# A minibinder against a rubrerythrin diiron-binding domain

The target was a bacterial rubrerythrin diiron-binding domain-containing protein.

Target sequence: MTLTQKETGLLKDLKGQEQLCIEKYRKYAAEAKSDQLRNLFNNIASVEEKHLTWVTDMMNGKDVATTSEIHADNQNCTAFSYPDEDSRQKDAFFCRDLLATEKHASSLYDVSVFEFTSPTARKTLNRIQSDEQQHGEQLYAYMKANNMYS

Starting binder: GGSSEEYLAELAEILKRVLEEGMTEEIARELIRIRDRMIADGYSREDIREVFDALREEHEGLAITSEKARQFFLFLNFLIESDDDEFILYLVRQ

The predicted pose of the binder on its target:
Amino acid sequence: MTLTQKETGLLKDLKGQEQLCIEKYRKYAAEAKSDQLRNLFNNIASVEEKHLTWVTDMMNGKDVATTSEIHADNQNCTAFSYPDEDSRQKDAFFCRDLLATEKHASSLYDVSVFEFTSPTARKTLNRIQSDEQQHGEQLYAYMKANNMYS
Amino acid sequence: GGSSEEYLAELAEILKRVLEEGMTEEIARELIRIRDRMIADGYSREDIREVFDALREEHEGLAITSEKARQFFLFLNFLIESDDDEFILYLVRQ
């Protein structure tokens, strides 16, 4: 696939966003008080690593075969018994920051999809955007179960 | 039921409001109701996506140059992809 200058610039921005997402999820997983939340963050980070590979392959002119099956249907989240309010607020900050990050990532993909002419490229970017939106839903479900919104 | 052209015109009027007011919870709830009306009129998810894509095509490039329009079209995509209206309303409040 031969990329235009605009397409290359967009993929560079998307790559940077994926790298930031992975770094945040791994960092916050290591700091999370809740085992459920740590596992969620690490699972999402693994999906983001696949996205990074797909974006990098696109930048190198490769065809991408999308095969993500990491998303599960909405799982019931259970409230974690936090030992104190400070630890709950720390985990809440991680969730809010990551949800804002997911919203921003979704926006970048949404704008980028319509700038590509290749149907294969559009399909890959659409799949990543769909995954990012599901990550947002998973974060929200945890926040809801633990009274961590607004 | 309403036609695709009628829904497209209704969405275009809401986009005009978004360009002036930004994406508000009131506007988000109006959009949820429009999606629900389209479903009641027999539109599939793909049919709804086609109408939303037609609106974006009529306003080519606006999401790149206007943050308010960008948020509007992002919300339309969430509206198609998500079954949890409480979540998408939460995103608007943030």

Nothing was measured at the bench; all structures and effects on binding were computed.

## Helices 4 and 5

The first mutant put leucine in place of the binder's Phe78, which lay against target Ser106 and Gln133, and isoleucine in place of Leu91, which touched target Leu99 and made a backbone hydrogen bond to Lys103. Together they compromised predicted affinity relative to the starting design, our incumbent. No reliable pose emerged, and neither mutation could be singled out.

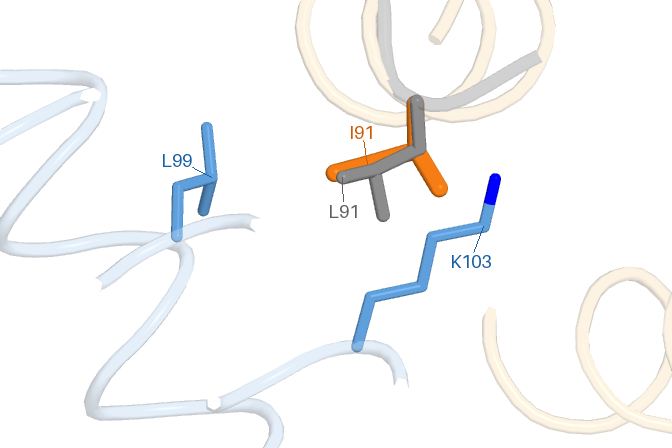
Isoleucine in place of Leu91 near target Leu99 and Lys103, with the old side chain gray, the new one orange and target residues blue. Each close-up shows one of several predicted models, with close polar atoms joined by dashes; a bond that most other predictions lack is treated as absent in the text.

Next came asparagine in place of both Glu81, which rested on target Gln133, and Phe87, which nestled among target Leu99, Gly136, Glu137 and Tyr140. This binder was expected to grip far more loosely than the incumbent. Its placement was uncertain, but losing a well-packed aromatic ring seemed the likelier cost.

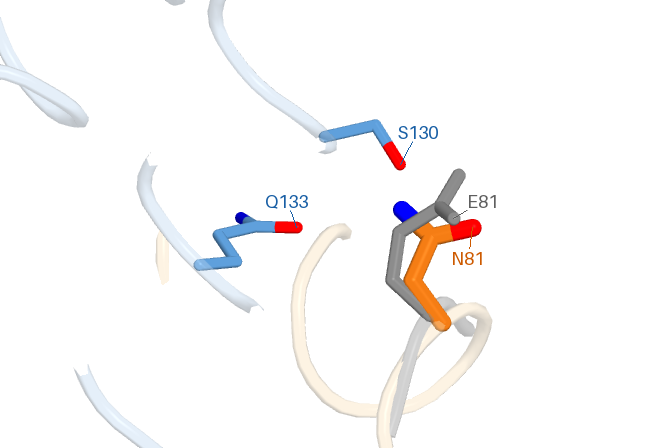
Asparagine in place of Glu81, laid onto the earlier pose beside target Ser130 and Gln133.

Tyrosine in place of that same Phe87 was paired with lysine in place of Glu86, the salt-bridge partner of target Lys144. The mutant looked like a far worse binder in the prediction and had no dependable pose. Facing lysines may have repelled each other, or the added hydroxyl may have fitted poorly.

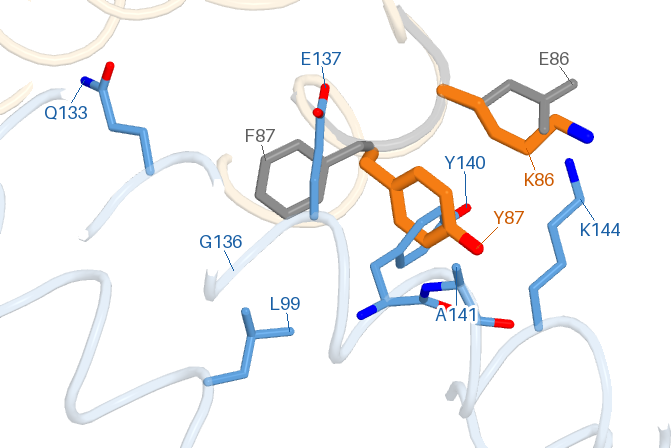
Tyrosine in place of Phe87 and lysine in place of Glu86, laid onto the earlier pose near target Leu99, Glu137, Tyr140 and Lys144.

## Helices 3 and 4 and their neighbors

Tyrosine went in place of Ile64, which grazed target Val111 and Glu115, and leucine in place of Asn77, which hydrogen-bonded to target Gln129 and Gln133. Computed affinity was severely compromised. The arrangement of the complex was unclear, though leucine could not have kept those hydrogen bonds, and tyrosine's bulk may also have hurt.

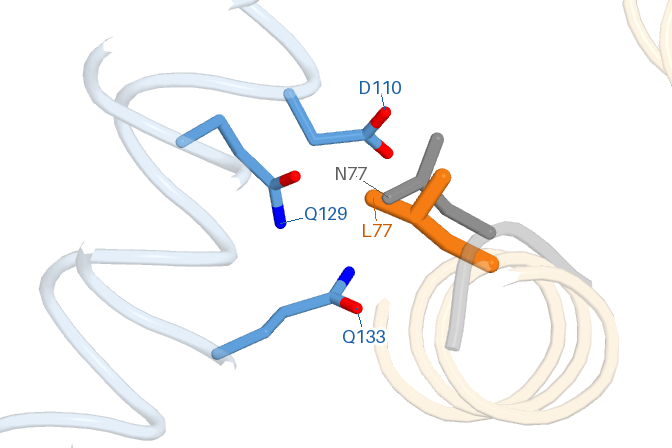
Leucine in place of Asn77, with target Asp110, Gln129 and Gln133.

The next mutant had aspartate in place of Leu74, which sat on target Ser106 and Ser107, and glutamine in place of Phe78, over target Ser106 and Gln133. Its modelled grip was far looser than the incumbent's. No trustworthy contacts emerged; two polar groups were probably costly to bury where nonpolar ones had been.

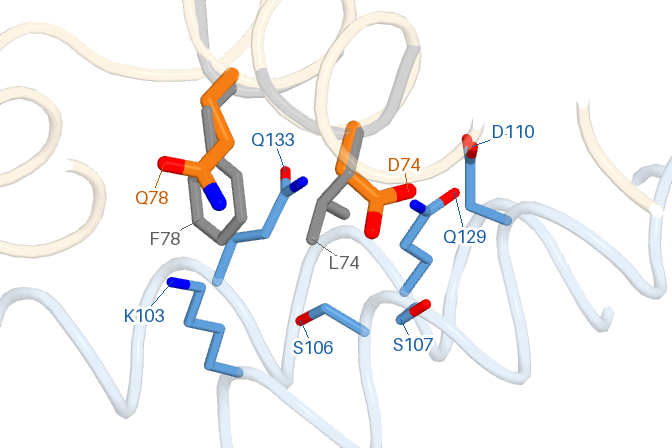
Aspartate in place of Leu74 and glutamine in place of Phe78, laid onto the earlier pose near target Ser106, Ser107 and Gln133.

Methionine in place of Arg56, which paired with target Asp110 and leaned on Phe114, came with glutamine in place of Glu86, the partner of target Lys144. The prediction was for a worse binder. Its pose was doubtful, but removing the charges behind both salt bridges offered a plausible reason.

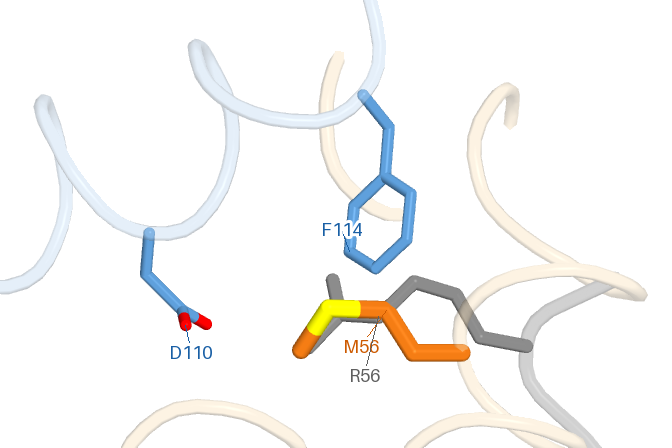
Methionine in place of Arg56, with target Asp110 and Phe114.

Arginine then went in place of both Ile64, at the edge of target Val111 and Glu115, and Asn77, bonded to target Gln129 and Gln133. Predicted affinity improved, and this mutant became the incumbent. Arg64 formed a salt bridge with target Glu115, despite the like charge of target Lys6 nearby. Arg77 lay along target Gln129 and hydrogen-bonded to it, Ser130 and Asn126, including the latter's backbone. Longer reach could have helped at either position.

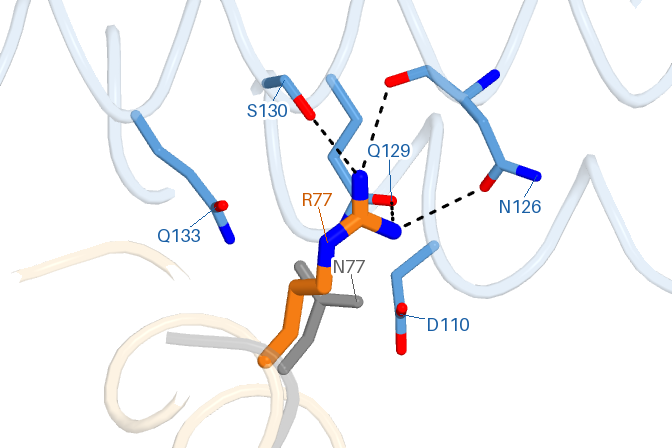
Arginine in place of Asn77, with target Asp110, Asn126, Gln129, Ser130 and Gln133.

Threonine was tried in place of the new Arg77, amid its bonds to target Asn126, Gln129 and Ser130. The binder was expected to hold on far more loosely than the incumbent. It found no convincing pose, presumably because a short, branched side chain could not span that network.

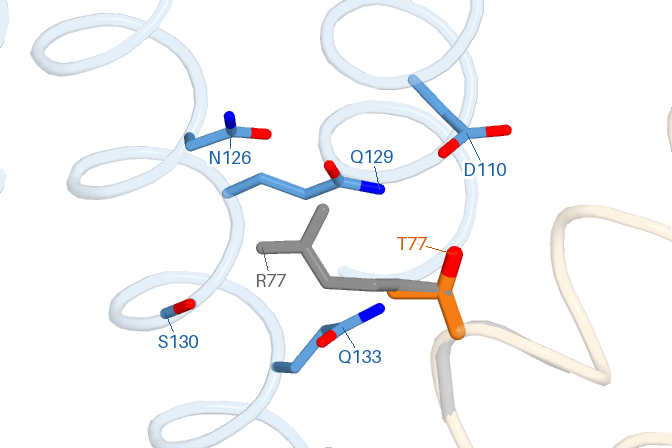
Threonine in place of Arg77, laid onto the earlier pose near target Asn126, Gln129 and Ser130.

## The end of helix 4 and the following loop

Asparagine in place of Glu81 now appeared alone; in the incumbent, the glutamate hydrogen-bonded to target Ser130 and touched Gln133. This looked like a far better binder in the prediction and became the incumbent. Asn81 fitted against both residues and hydrogen-bonded to Gln133. Binder Arg77 traded its bonds to target Ser130 and the Asn126 backbone for a salt bridge with Asp110 and contact with Phe114. Binder Asp53 also reached that ring, while Leu91 lost its bond to target Lys103.

A shorter, neutral side chain may have let the helices settle more favorably. The result cast further suspicion on the loss of Phe87 in the earlier double asparagine mutant, although the backgrounds differed.

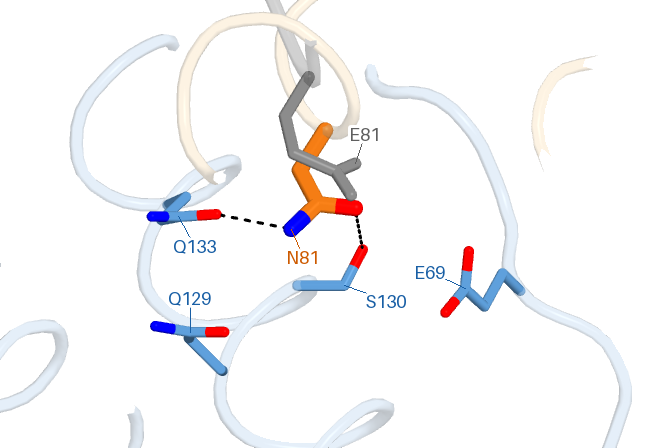
Asparagine in place of Glu81, with target Glu69, Gln129, Ser130 and Gln133.

Asparagine next went in place of Asp84, a loop residue that pressed against target Glu137 and made a backbone hydrogen bond with it despite their shared charge. Computed affinity was compromised. Asn84 touched and hydrogen-bonded to Glu137, but the backbone bond disappeared, as did bonds from binder Arg77 and Asn81 to target Gln129 and Gln133, respectively. Those losses may have outweighed any relief from repulsion.

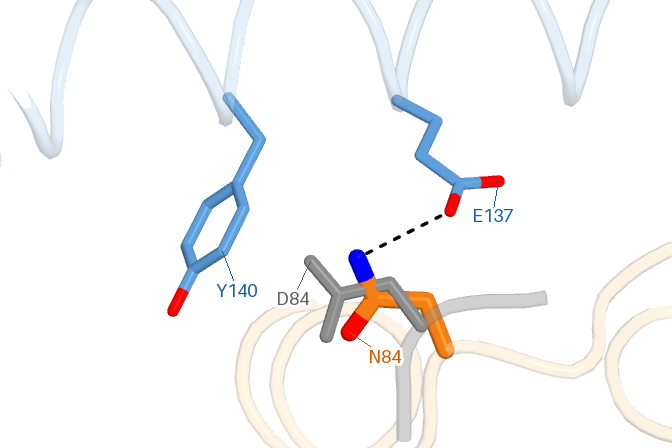
Asparagine in place of Asp84, with target Glu137 and Tyr140.

Lysine in place of Asp84 reversed the charge beside target Glu137. The modelled grip was far looser than the incumbent's. Lys84 touched the glutamate without forming a salt bridge, and binder positions 83 and 84 both lost their backbone bonds to it. Loop geometry apparently mattered more than complementary charge.

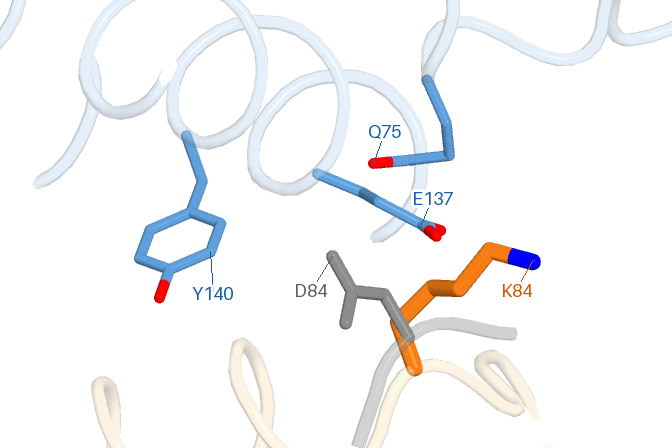
Lysine in place of Asp84, with target Gln75, Glu137 and Tyr140.

Alanine in place of Asp84, again beside target Glu137, was combined with lysine in place of Arg49, which formed a salt bridge with target Glu69. The mutant was predicted to be a worse binder. Ala84 kept the contact but not the backbone bond, and Lys49 lost the bridge and merely brushed target Asn126. Either loss could have been responsible.

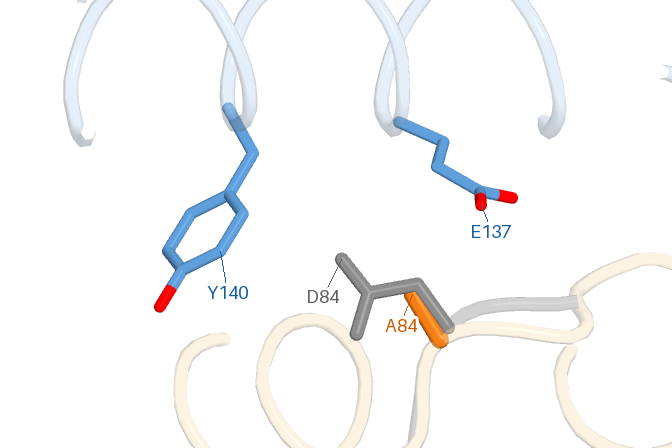
Alanine in place of Asp84, with target Glu137 and Tyr140.

## Around target Phe114 and Gln133

Glutamine went in place of Arg77, which by then paired with target Asp110, lay on Phe114 and Gln129, and hydrogen-bonded to Asn126 and Gln129. Predicted affinity was lower than the incumbent's. Gln77 kept only the packing against target Gln129, probably for lack of charge and reach.

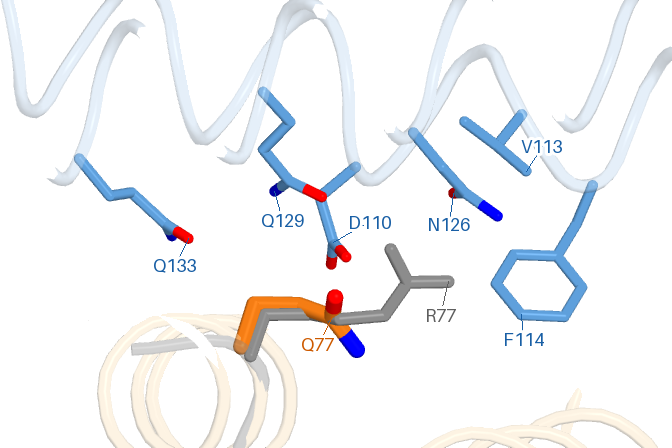
Glutamine in place of Arg77, with target Asp110, Phe114, Asn126 and Gln129.

The next mutant had phenylalanine in place of Arg56 and aspartate in place of Glu57. Both original residues lay against target Phe114, forming salt bridges with target Asp110 and Arg122, respectively. This binder was expected to grip far more loosely than the incumbent. Phe56 still met target Phe114, but Asp57 made no lasting contact and both bridges were gone. In helix 4, binder Arg77 left target Phe114, and binder Asn81 moved its hydrogen bond from target Gln133 to Gln129. Ring packing seemingly could not replace the lost charge pairs.

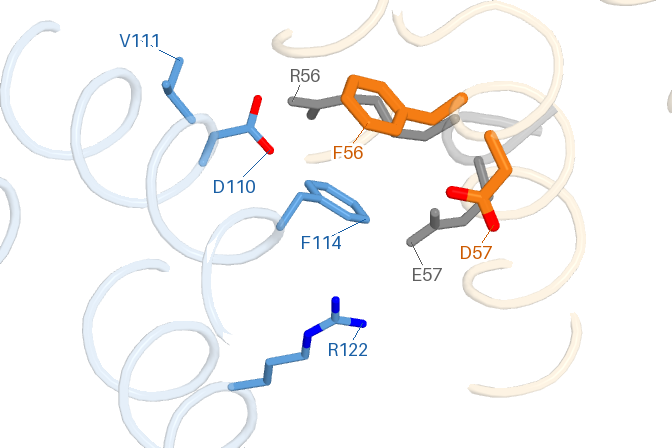
Phenylalanine in place of Arg56 and aspartate in place of Glu57, with target Asp110, Phe114 and Arg122.

Serine in place of Asn81, which contacted target Ser130 and Gln133, came with leucine in place of Asp83, which hydrogen-bonded to target His71 and made a backbone bond to Glu137. The mutant looked like a far worse binder in the prediction. Ser81 held target Gln133 but no longer reached Ser130, while Leu83 let go of target His71 and only skimmed Glu137. Either mutation may have loosened this end of the interface.

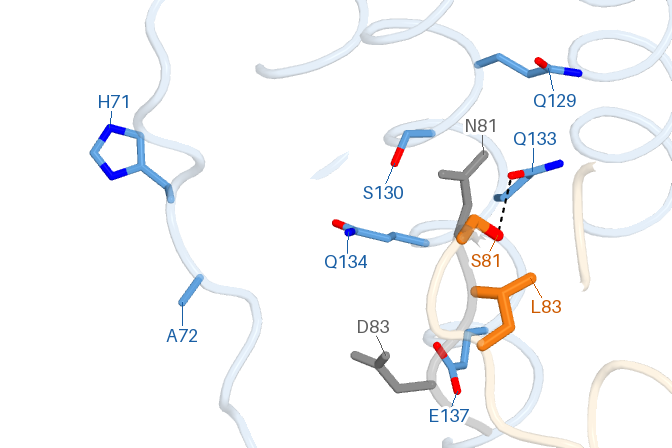
Serine in place of Asn81 and leucine in place of Asp83, with target His71, Ser130, Gln133 and Glu137.

Asparagine in place of Arg77 restored the starting residue where arginine had engaged target Asp110, Phe114, Asn126 and Gln129. Computed affinity was severely compromised. Asn77 hydrogen-bonded to target Gln129 and Gln133 but missed the other partners, and binder Glu57 lost its bridge to target Arg122. Arg77 therefore appeared valuable in itself.

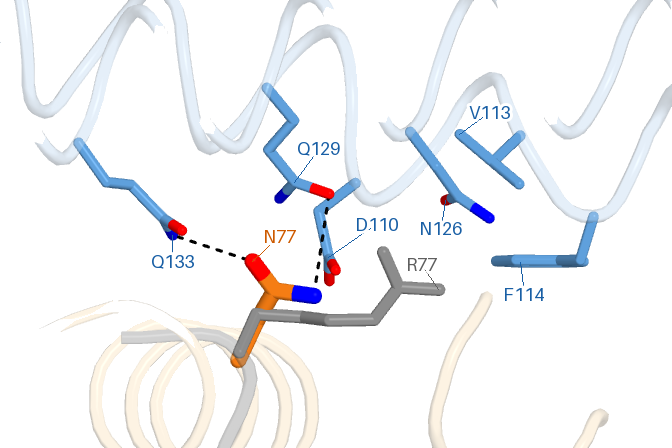
Asparagine in place of Arg77, with target Asp110, Phe114, Gln129 and Gln133.

## The whole interface

The best design carried arginine in place of Ile64 and Asn77, and asparagine in place of Glu81. It was predicted to bind far better than the starting design.

Final binder: GGSSEEYLAELAEILKRVLEEGMTEEIARELIRIRDRMIADGYSREDIREVFDALREEHEGLARTSEKARQFFLFLRFLINSDDDEFILYLVRQ

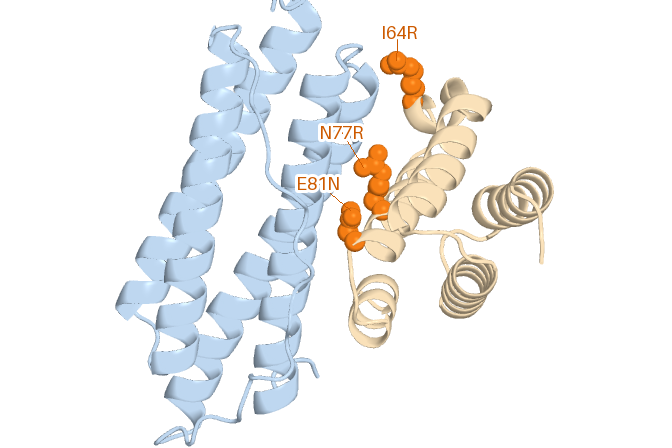
The final complex, with the target pale blue, the binder pale orange and the side chains that differ from the start as orange spheres.

The predictions favored arginine at binder position 77, reaching target Asp110, Phe114, Asn126 and Gln129, and a small neutral amide at 81 against target Ser130 and Gln133. Binder Arg64 was never tested alone. Judging from paired mutations, the predictions also favored keeping the binder's nonpolar Leu74, Phe78 and Phe87 and its salt-bridging Arg49, Arg56 and Glu57. In the binder's loop, Asp84 outdid every replacement tried, despite lying beside target Glu137. The changes to avoid, on this computed evidence, were shortening residue 77, making the nonpolar contacts polar, removing helix 3's salt bridges and trading the loop's backbone bonds for complementary charge.